# Fitting a nanobody to a DUF4224 protein

This site poses a problem of mixed chemistry: its leucines sit among acidic and basic side chains, on a surface that is part helix and part loop. A binder has to cover the hydrophobic patches while leaving their polar neighbours with partners. The target was a DUF4224 domain-containing protein from Acidobacteriota, and the binder a nanobody.

Target sequence: MPSELTEKKWAVLSERGCEARNLTHEDARYLVHKLGGEGRHGLCIVRNEVAERLTGPVVPADAPSVAAR

Starting nanobody: QVQLQESGGGLVQTGGSLRLSCKASGRTSSLHYMAWSRQAPGKQREFVASIIVGGTSTYYSGSVKGRFTVSRDNAKETVYLQMNDLKPEDSAVYYCAASTDSRGYDDLENYDYWGRGTQVTVSS

The predicted pose of the binder on its target:
């Protein structure tokens, strides 16, 4: 279904903060399942902007060149 | 524990296309992302594209967005980079990378496994 769920608007959080962002909801669900099997806890799926509020600034979705250093 | 082998590089004219492949082998169940990077002589290594293992979410640098497409065949443990509308500036050694950290999707410092690279040369 075309919806915000198929857009890359989702992030996964864990006990260590933001695990990944800019995911489709389906990929976020898959990542939660995989991280849970690897021993992460406190896992949840949130919108990208919520993850930014909780864990700090994020890079823009299309701009990986702003990453560290 | 993970080996990466690139193939598909070569010489192509400006405006042409190439498709790179990277086969992952070994303990691949722990991988979260596979990526492509490139390095031209005298320049720093540059992120090109990445894809989540087991899914469809992809990430691109601004310099290649709209021209390059990353994809993955999960059954074959192979990631591809379709490169269209190639320019001389795209000439570089292209490296495949893989990360066991979910936080590595667009940051090359989080990638632990690297291939030996394949040369792409775009002539004028």
């Amino acid at each position: 279904m075309p919806s915000e769920l198929t857009e890359k608007k989702w992030a996964v959080l864990s006990e260590r903060g933001c695990e990944a962002r800019n995911l489709t909801h389906e990929d976020a669900r898959y990542l939660v399942h995989k991280l849970g099997g690897e021993g992460r806890h406190g896992l949840c799926i949130v919108r990208n902007e919520v993850a930014e509020r909780l864990t700090g600034p994020v890079v823009p979705a299309d701009a990986p060149s702003v990453a560290a250093r | 524990q993970v080996q990466l082998q690139e193939s598909g590089g070569g010489l192509v004219q400006t405006g042409g296309s190439l498709r790179l492949s990277c086969k992952a082998s070994g303990r691949t169940s722990s991988l979260h992302y596979m990526a492509w990077s490139r390095q031209a002589p005298g320049k720093q290594r540059e992120f090109v594209a990445s894809i989540i293992v087991g899914g469809t979410s992809t990430y691109y640098s601004g310099s290649v967005k709209g021209r390059f497409t990353v994809s993955r065949d999960n059954a074959k443990e192979t990631v591809y980079l379709q490169m269209n509308d190639l320019k001389p500036e795209d000439s570089a050694v292209y490296y495949c990378a893989a990360s066991t950290d979910s936080r590595g999707y667009d940051d090359l410092e989080n990638y632990d496994y690297w291939g030996r690279g394949t040369q792409v040369t775009v002539s004028s």

All structures and binding outcomes here were computed, not measured. Numbering is sequential along each chain rather than by an antibody scheme. Each mutant was compared with the parent, meaning the best design up to that point.

## 1. R103V

The model said R103V weakened the interface. In CDR3, Arg103 had lain against target Arg16 and Glu19, with a backbone-to-backbone hydrogen bond to the latter. The mutant could not be placed reliably. Valine relieved a like-charge pairing with Arg16, but probably lacked the reach to replace arginine.

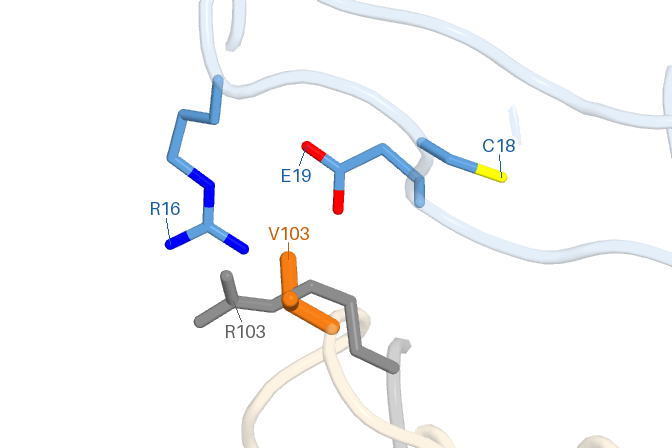
R103V beside target Arg16, Cys18 and Glu19, with the old side chain gray, the new one orange and the target's residues blue. Only one of the repeated predictions is pictured each time, with dashes for its possible hydrogen bonds; the text counts only contacts that most of the models share.

## 2. Y33D/D107Y

For Y33D/D107Y, predicted binding worsened. Tyr33 in CDR1 had only grazed target Ala20 and Leu23, and Asp107 in CDR3 had no lasting partner on the target. No dependable binding mode emerged, and those sparse contacts could not say which change was responsible.

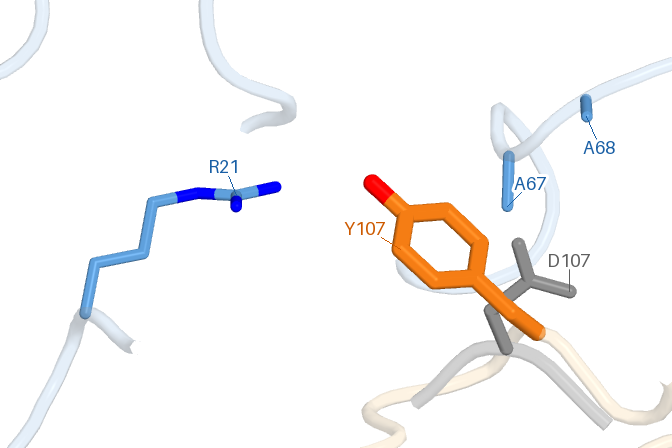
D107Y laid onto the parent's pose, near target Arg21, Ala67 and Ala68.

## 3. E109W

Next came E109W, which left predicted binding about level. Glu109 in CDR3 had made no persistent target contact. The tryptophan reached target Val66 and the nanobody shifted, but this new hydrophobic contact brought no net benefit.

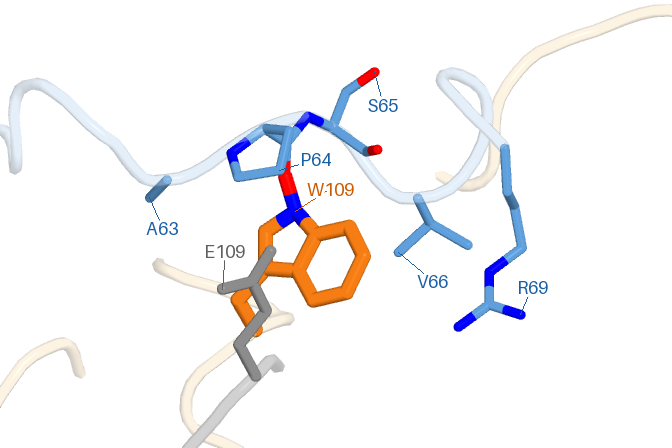
E109W near target Pro64, Val66 and Arg69.

## 4. G55Y/S57F

In the model, G55Y/S57F weakened the interface. In CDR2, Gly55 had skimmed target Asp27, while Ser57 had nestled against Leu23 and Asp27, hydrogen-bonding to Asp27 and the Thr24 backbone. The mutant's placement was uncertain. Losing the hydroxyl or crowding the loop with rings could each explain the result.

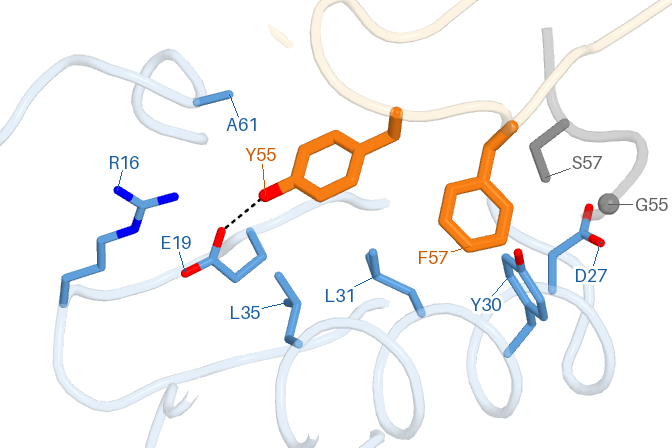
G55Y/S57F with target residues including Asp27, Tyr30 and Leu31.

## 5. Y33N/Y59W

With Y33N/Y59W, predicted binding held steady. Asn33 gave up the tyrosine's faint contacts. In CDR2, Trp59 kept a hydrogen bond to the backbone of target Arg21 but traded its contacts with Asn22 for packing against Leu23, and the pose moved. Gains and losses may have cancelled.

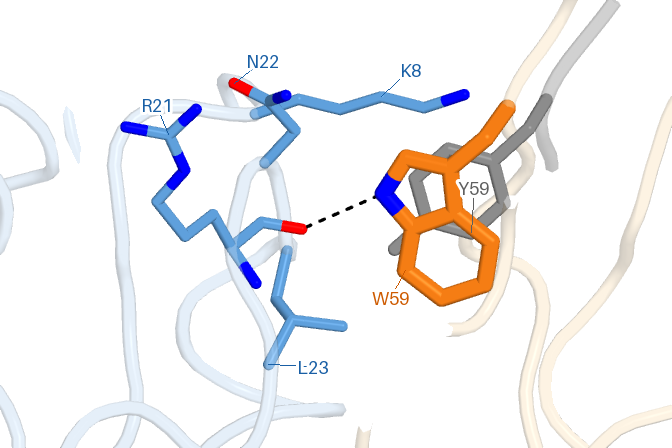
Y59W beside target Arg21, Asn22 and Leu23.

## 6. S29W/H32D

S29W/H32D hurt predicted binding. In CDR1, the Ser29 backbone had hydrogen-bonded to target Lys34, while His32 had rested against Lys34 and Leu35 and bonded to Glu38. The model found no convincing complex. Aspartate may have repelled Glu38, though the bulky tryptophan could also have contributed.

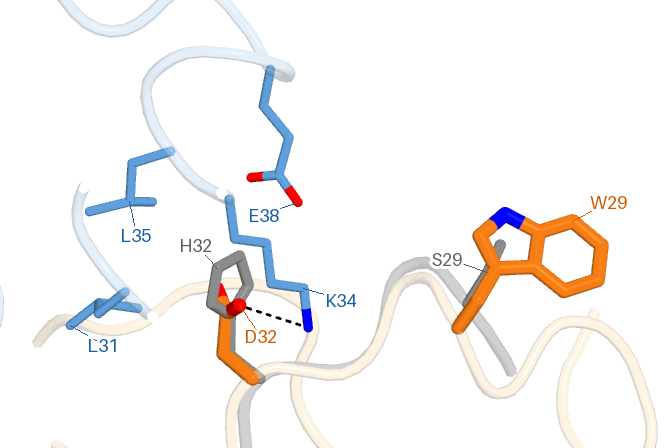
S29W/H32D facing target Leu31, Lys34, Leu35 and Glu38.

## 7. E109Y

The model said E109Y left the interface about as strong as before. Unlike the glutamate, the tyrosine brushed target Arg69; the pose shifted, and binder Tyr105 gained a hydrogen bond to target Asn22. As with tryptophan, a ring here offered no clear advantage.

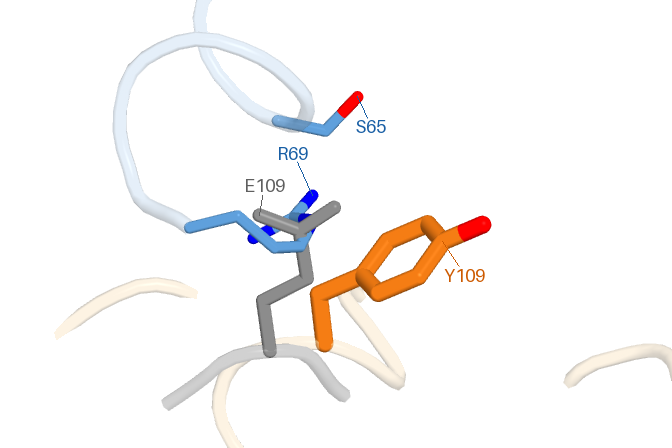
E109Y near target Ser65 and Arg69.

## 8. H32L/S57T

For H32L/S57T, the binding prediction worsened. Leucine could not reproduce the hydrogen bond from His32 to target Glu38, whereas threonine retained a hydroxyl for the region around target Thr24 and Asp27. With no trustworthy structure, this mutant alone could not separate their effects.

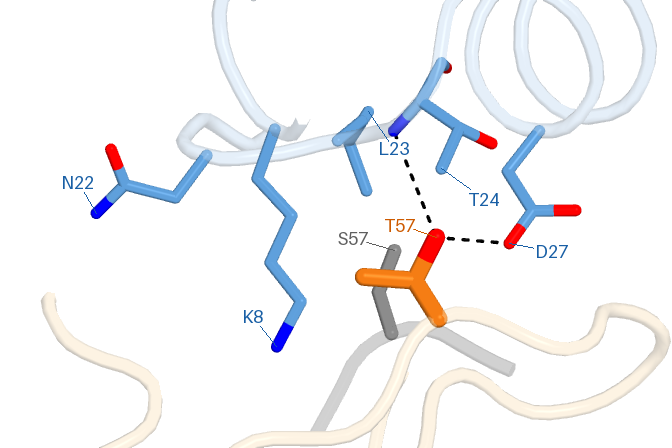
S57T beside target Leu23, Thr24 and Asp27.

## 9. S57T

On its own, S57T helped predicted binding. Thr57 kept the serine's hydrogen bonds and packing and also reached target Lys8. Its extra methyl group probably filled space without disturbing the polar network. This pointed to H32L as the liability in the previous mutant, and S57T became the parent.

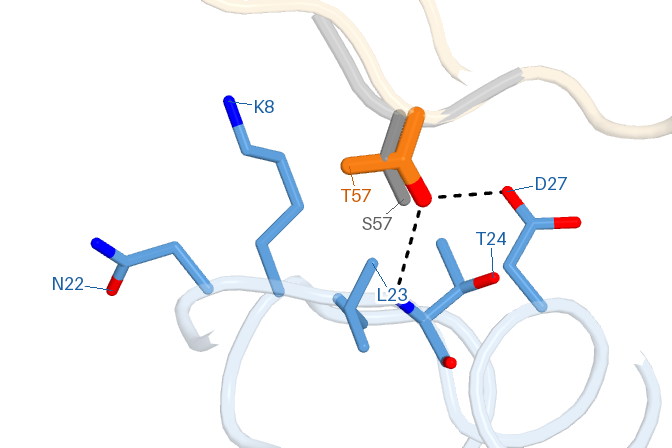
S57T among target Lys8, Leu23, Thr24 and Asp27.

## 10. H32Y

The model said H32Y strengthened the interface. Tyr32 preserved the hydrogen bond to target Glu38 and extended the packing from Lys34 and Leu35 to Leu31 and Glu38. Binder Ile52 also met target Tyr30. The larger ring apparently covered more helix while still offering the carboxylate a donor. The change was carried forward.

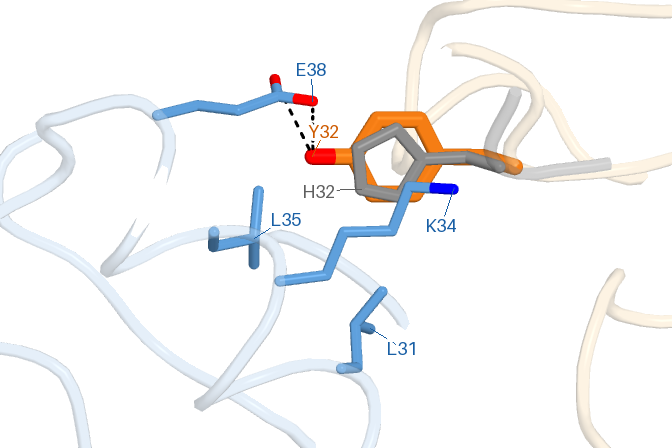
H32Y against target Leu31, Lys34, Leu35 and Glu38.

## 11. S30P/N110K

With S30P/N110K, predicted binding improved. Pro30 in CDR1 just skimmed target Lys34, as serine had, and position 110 in CDR3 still had no stable contact. The pose shifted: binder Ser102 met target Leu35 and binder Tyr105 bonded to Arg21, while Thr57 lost Lys8. Proline may have stiffened the loop, but neither change could be credited alone. Both joined the parent.

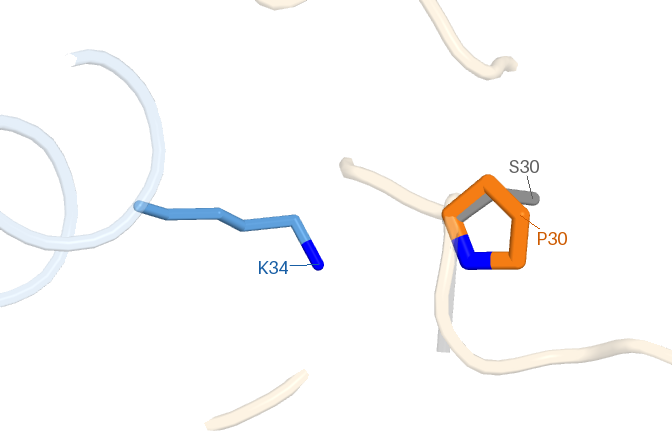
S30P near target Lys34.

## 12. G54L

G54L made little difference to predicted binding. Gly54 in CDR2 had grazed target Tyr30, and leucine added only a light touch on Lys34. The nanobody moved, losing hydrogen bonds from its Leu31 and Val53 backbones and from Tyr105. The contacts did not explain why that cost so little.

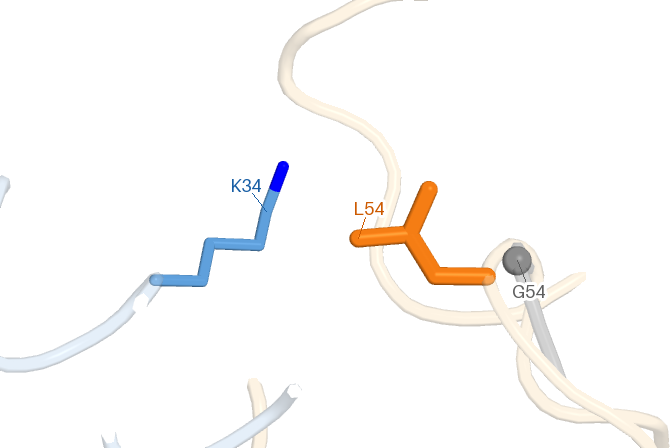
G54L near target Lys34, with the parent laid onto the new pose.

## 13. Y32N

According to the model, Y32N greatly weakened the interface. Asn32 touched and hydrogen-bonded to target Lys34 but no longer reached Leu31, Leu35 or Glu38. Binder Ser102 picked up target Leu31, without making up the loss. A small polar group seemed a poor substitute for a ring spanning this helix.

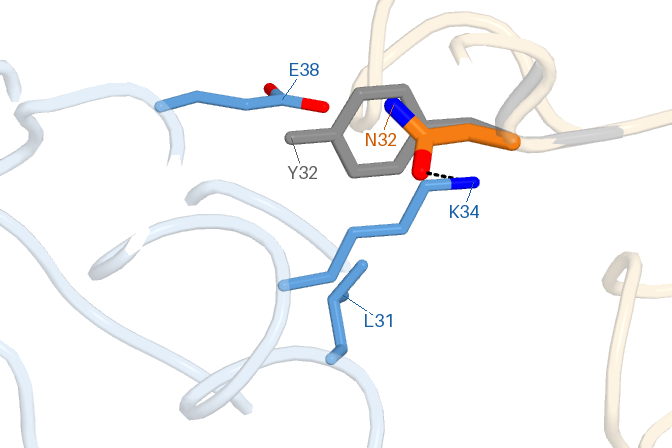
Y32N by target Leu31, Lys34 and Glu38, with the parent laid onto the new pose.

## 14. R103H

For R103H, predicted binding worsened sharply. Histidine still lay against target Arg16 and Glu19, but a hydrogen bond to the Cys18 backbone replaced the backbone pairing with Glu19. Binder Ser102 lost target Leu35, and Tyr105 lost Arg21. Taken with the valine result, this suggested that arginine's length, and perhaps its charge near Glu19, helped seat CDR3.

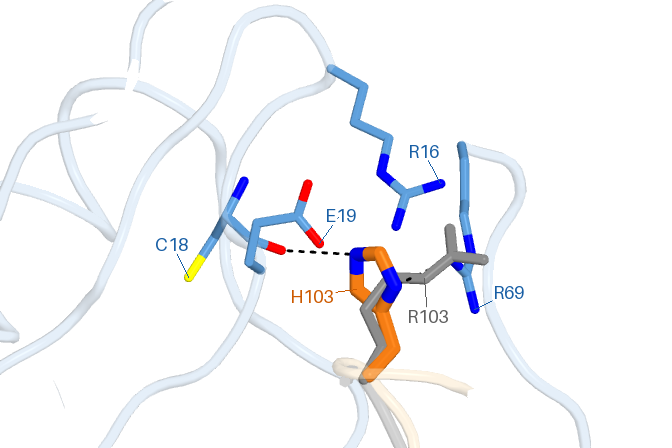
R103H by target Arg16, Cys18 and Glu19, with the parent laid onto the new pose.

## 15. P30E/Y105I

Then came P30E/Y105I, which hurt predicted binding. Glu30 only brushed target Lys34, forming no salt bridge. In CDR3, Ile105 kept the tyrosine's contact with target Ala20 but lost both packing and hydrogen bonding with Arg21; binder Ser102 also left target Leu35. Losing the phenol was a plausible cause, but so was losing the proline.

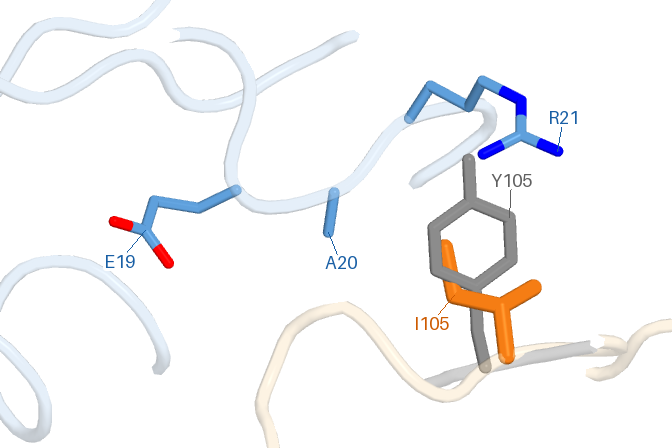
Y105I beside target Glu19, Ala20 and Arg21.

## 16. Y33W

The model said Y33W weakened the interface severely. Tyr33 had grazed target Ala20, and tryptophan added only a faint contact with Leu23. As the pose shifted, binder Ser29, Tyr32 and Ile52 lost their respective bond to target Lys34 and packing with Glu38 and Asp27. The larger ring probably unsettled the fit around it.

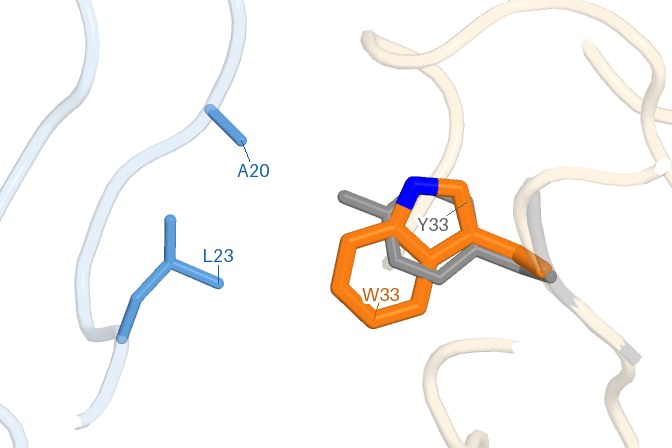
Y33W near target Ala20 and Leu23, with the parent laid onto the new pose.

## 17. T56S

With T56S, the binding prediction was essentially unchanged. This CDR2 residue hydrogen-bonded to target Asp27 through its backbone both before and after, which probably made the methyl group dispensable. The parent kept its threonine.

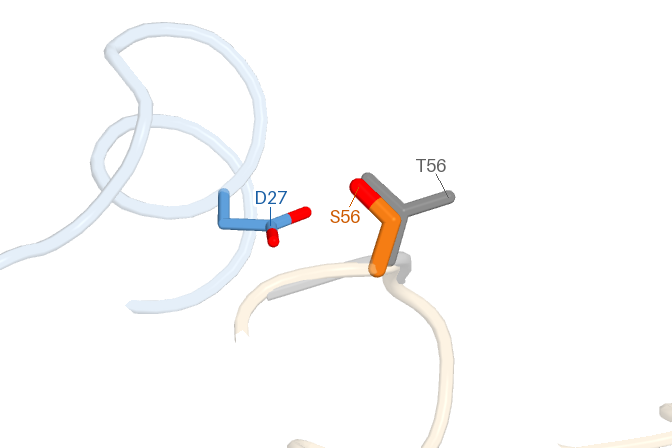
T56S beside target Asp27.

## 18. T57L

T57L hurt predicted binding badly. Thr57 had fitted against target Leu23 and Asp27, bonding to Asp27 and the Thr24 backbone, and the mutant could not be positioned with any certainty. Leucine is larger and has no hydroxyl, as was true of the earlier phenylalanine, so size and lost hydrogen bonding were both likely causes.

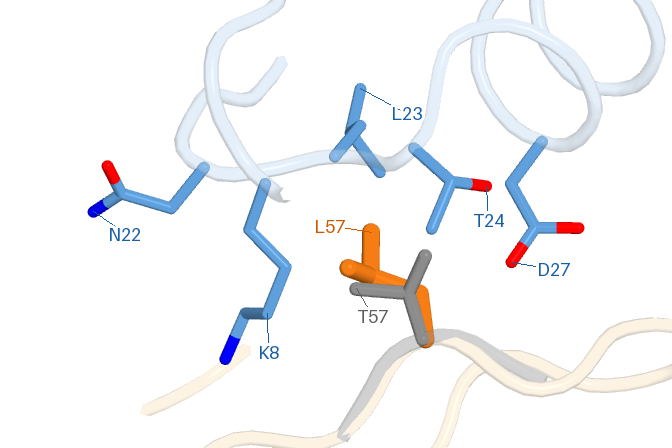
T57L laid onto the parent's pose, among target Lys8, Leu23, Thr24 and Asp27.

## What this target wants

The best design was mutant 11, carrying S30P/H32Y/S57T/N110K. It was predicted to bind far better than the starting nanobody, with a confidently modelled interface.

Final nanobody: QVQLQESGGGLVQTGGSLRLSCKASGRTSPLYYMAWSRQAPGKQREFVASIIVGGTTTYYSGSVKGRFTVSRDNAKETVYLQMNDLKPEDSAVYYCAASTDSRGYDDLEKYDYWGRGTQVTVSS

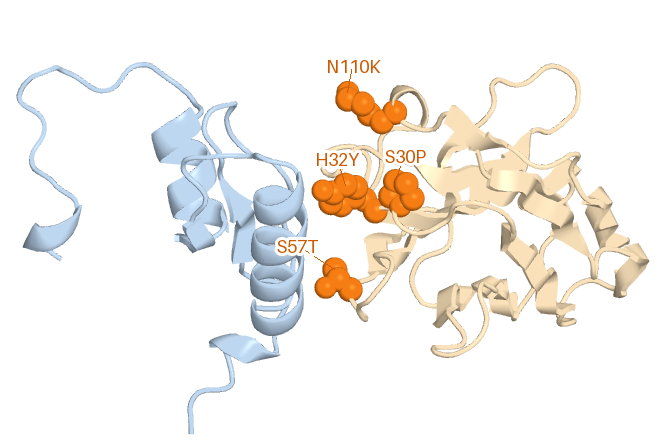
The whole final complex, with the target pale blue, the binder pale orange and the side chains that differ from the start as orange spheres.

The predictions favored a ring with a hydrogen-bond donor at binder position 32, best of all tyrosine, to span target Leu31, Lys34 and Leu35 and reach Glu38. At 57 they favored a small hydroxyl side chain beside target Thr24 and Asp27, threonine over serine. In CDR3 they favored Arg103 despite the neighbouring target Arg16 and, less certainly, Tyr105 against target Arg21. Pro30 and Lys110 were supported only as a pair.

Binder backbone hydrogen bonds supplied much of the remaining modelled interface, from positions 29 and 31 to target Lys34, 53 to Tyr30, 56 to Asp27 and 58 to Lys8. Binder Tyr59 and Ser102 added bonds to the target's Arg21 backbone and Glu19.

The predictions argued against large hydrophobic residues at 57, ringless replacements at 32, shorter side chains at 103 and tryptophan at 33. Extra bulk at 54 or 109 brought no computed gain. The clearest guide was to add packing modestly while keeping the existing hydrogen bonds.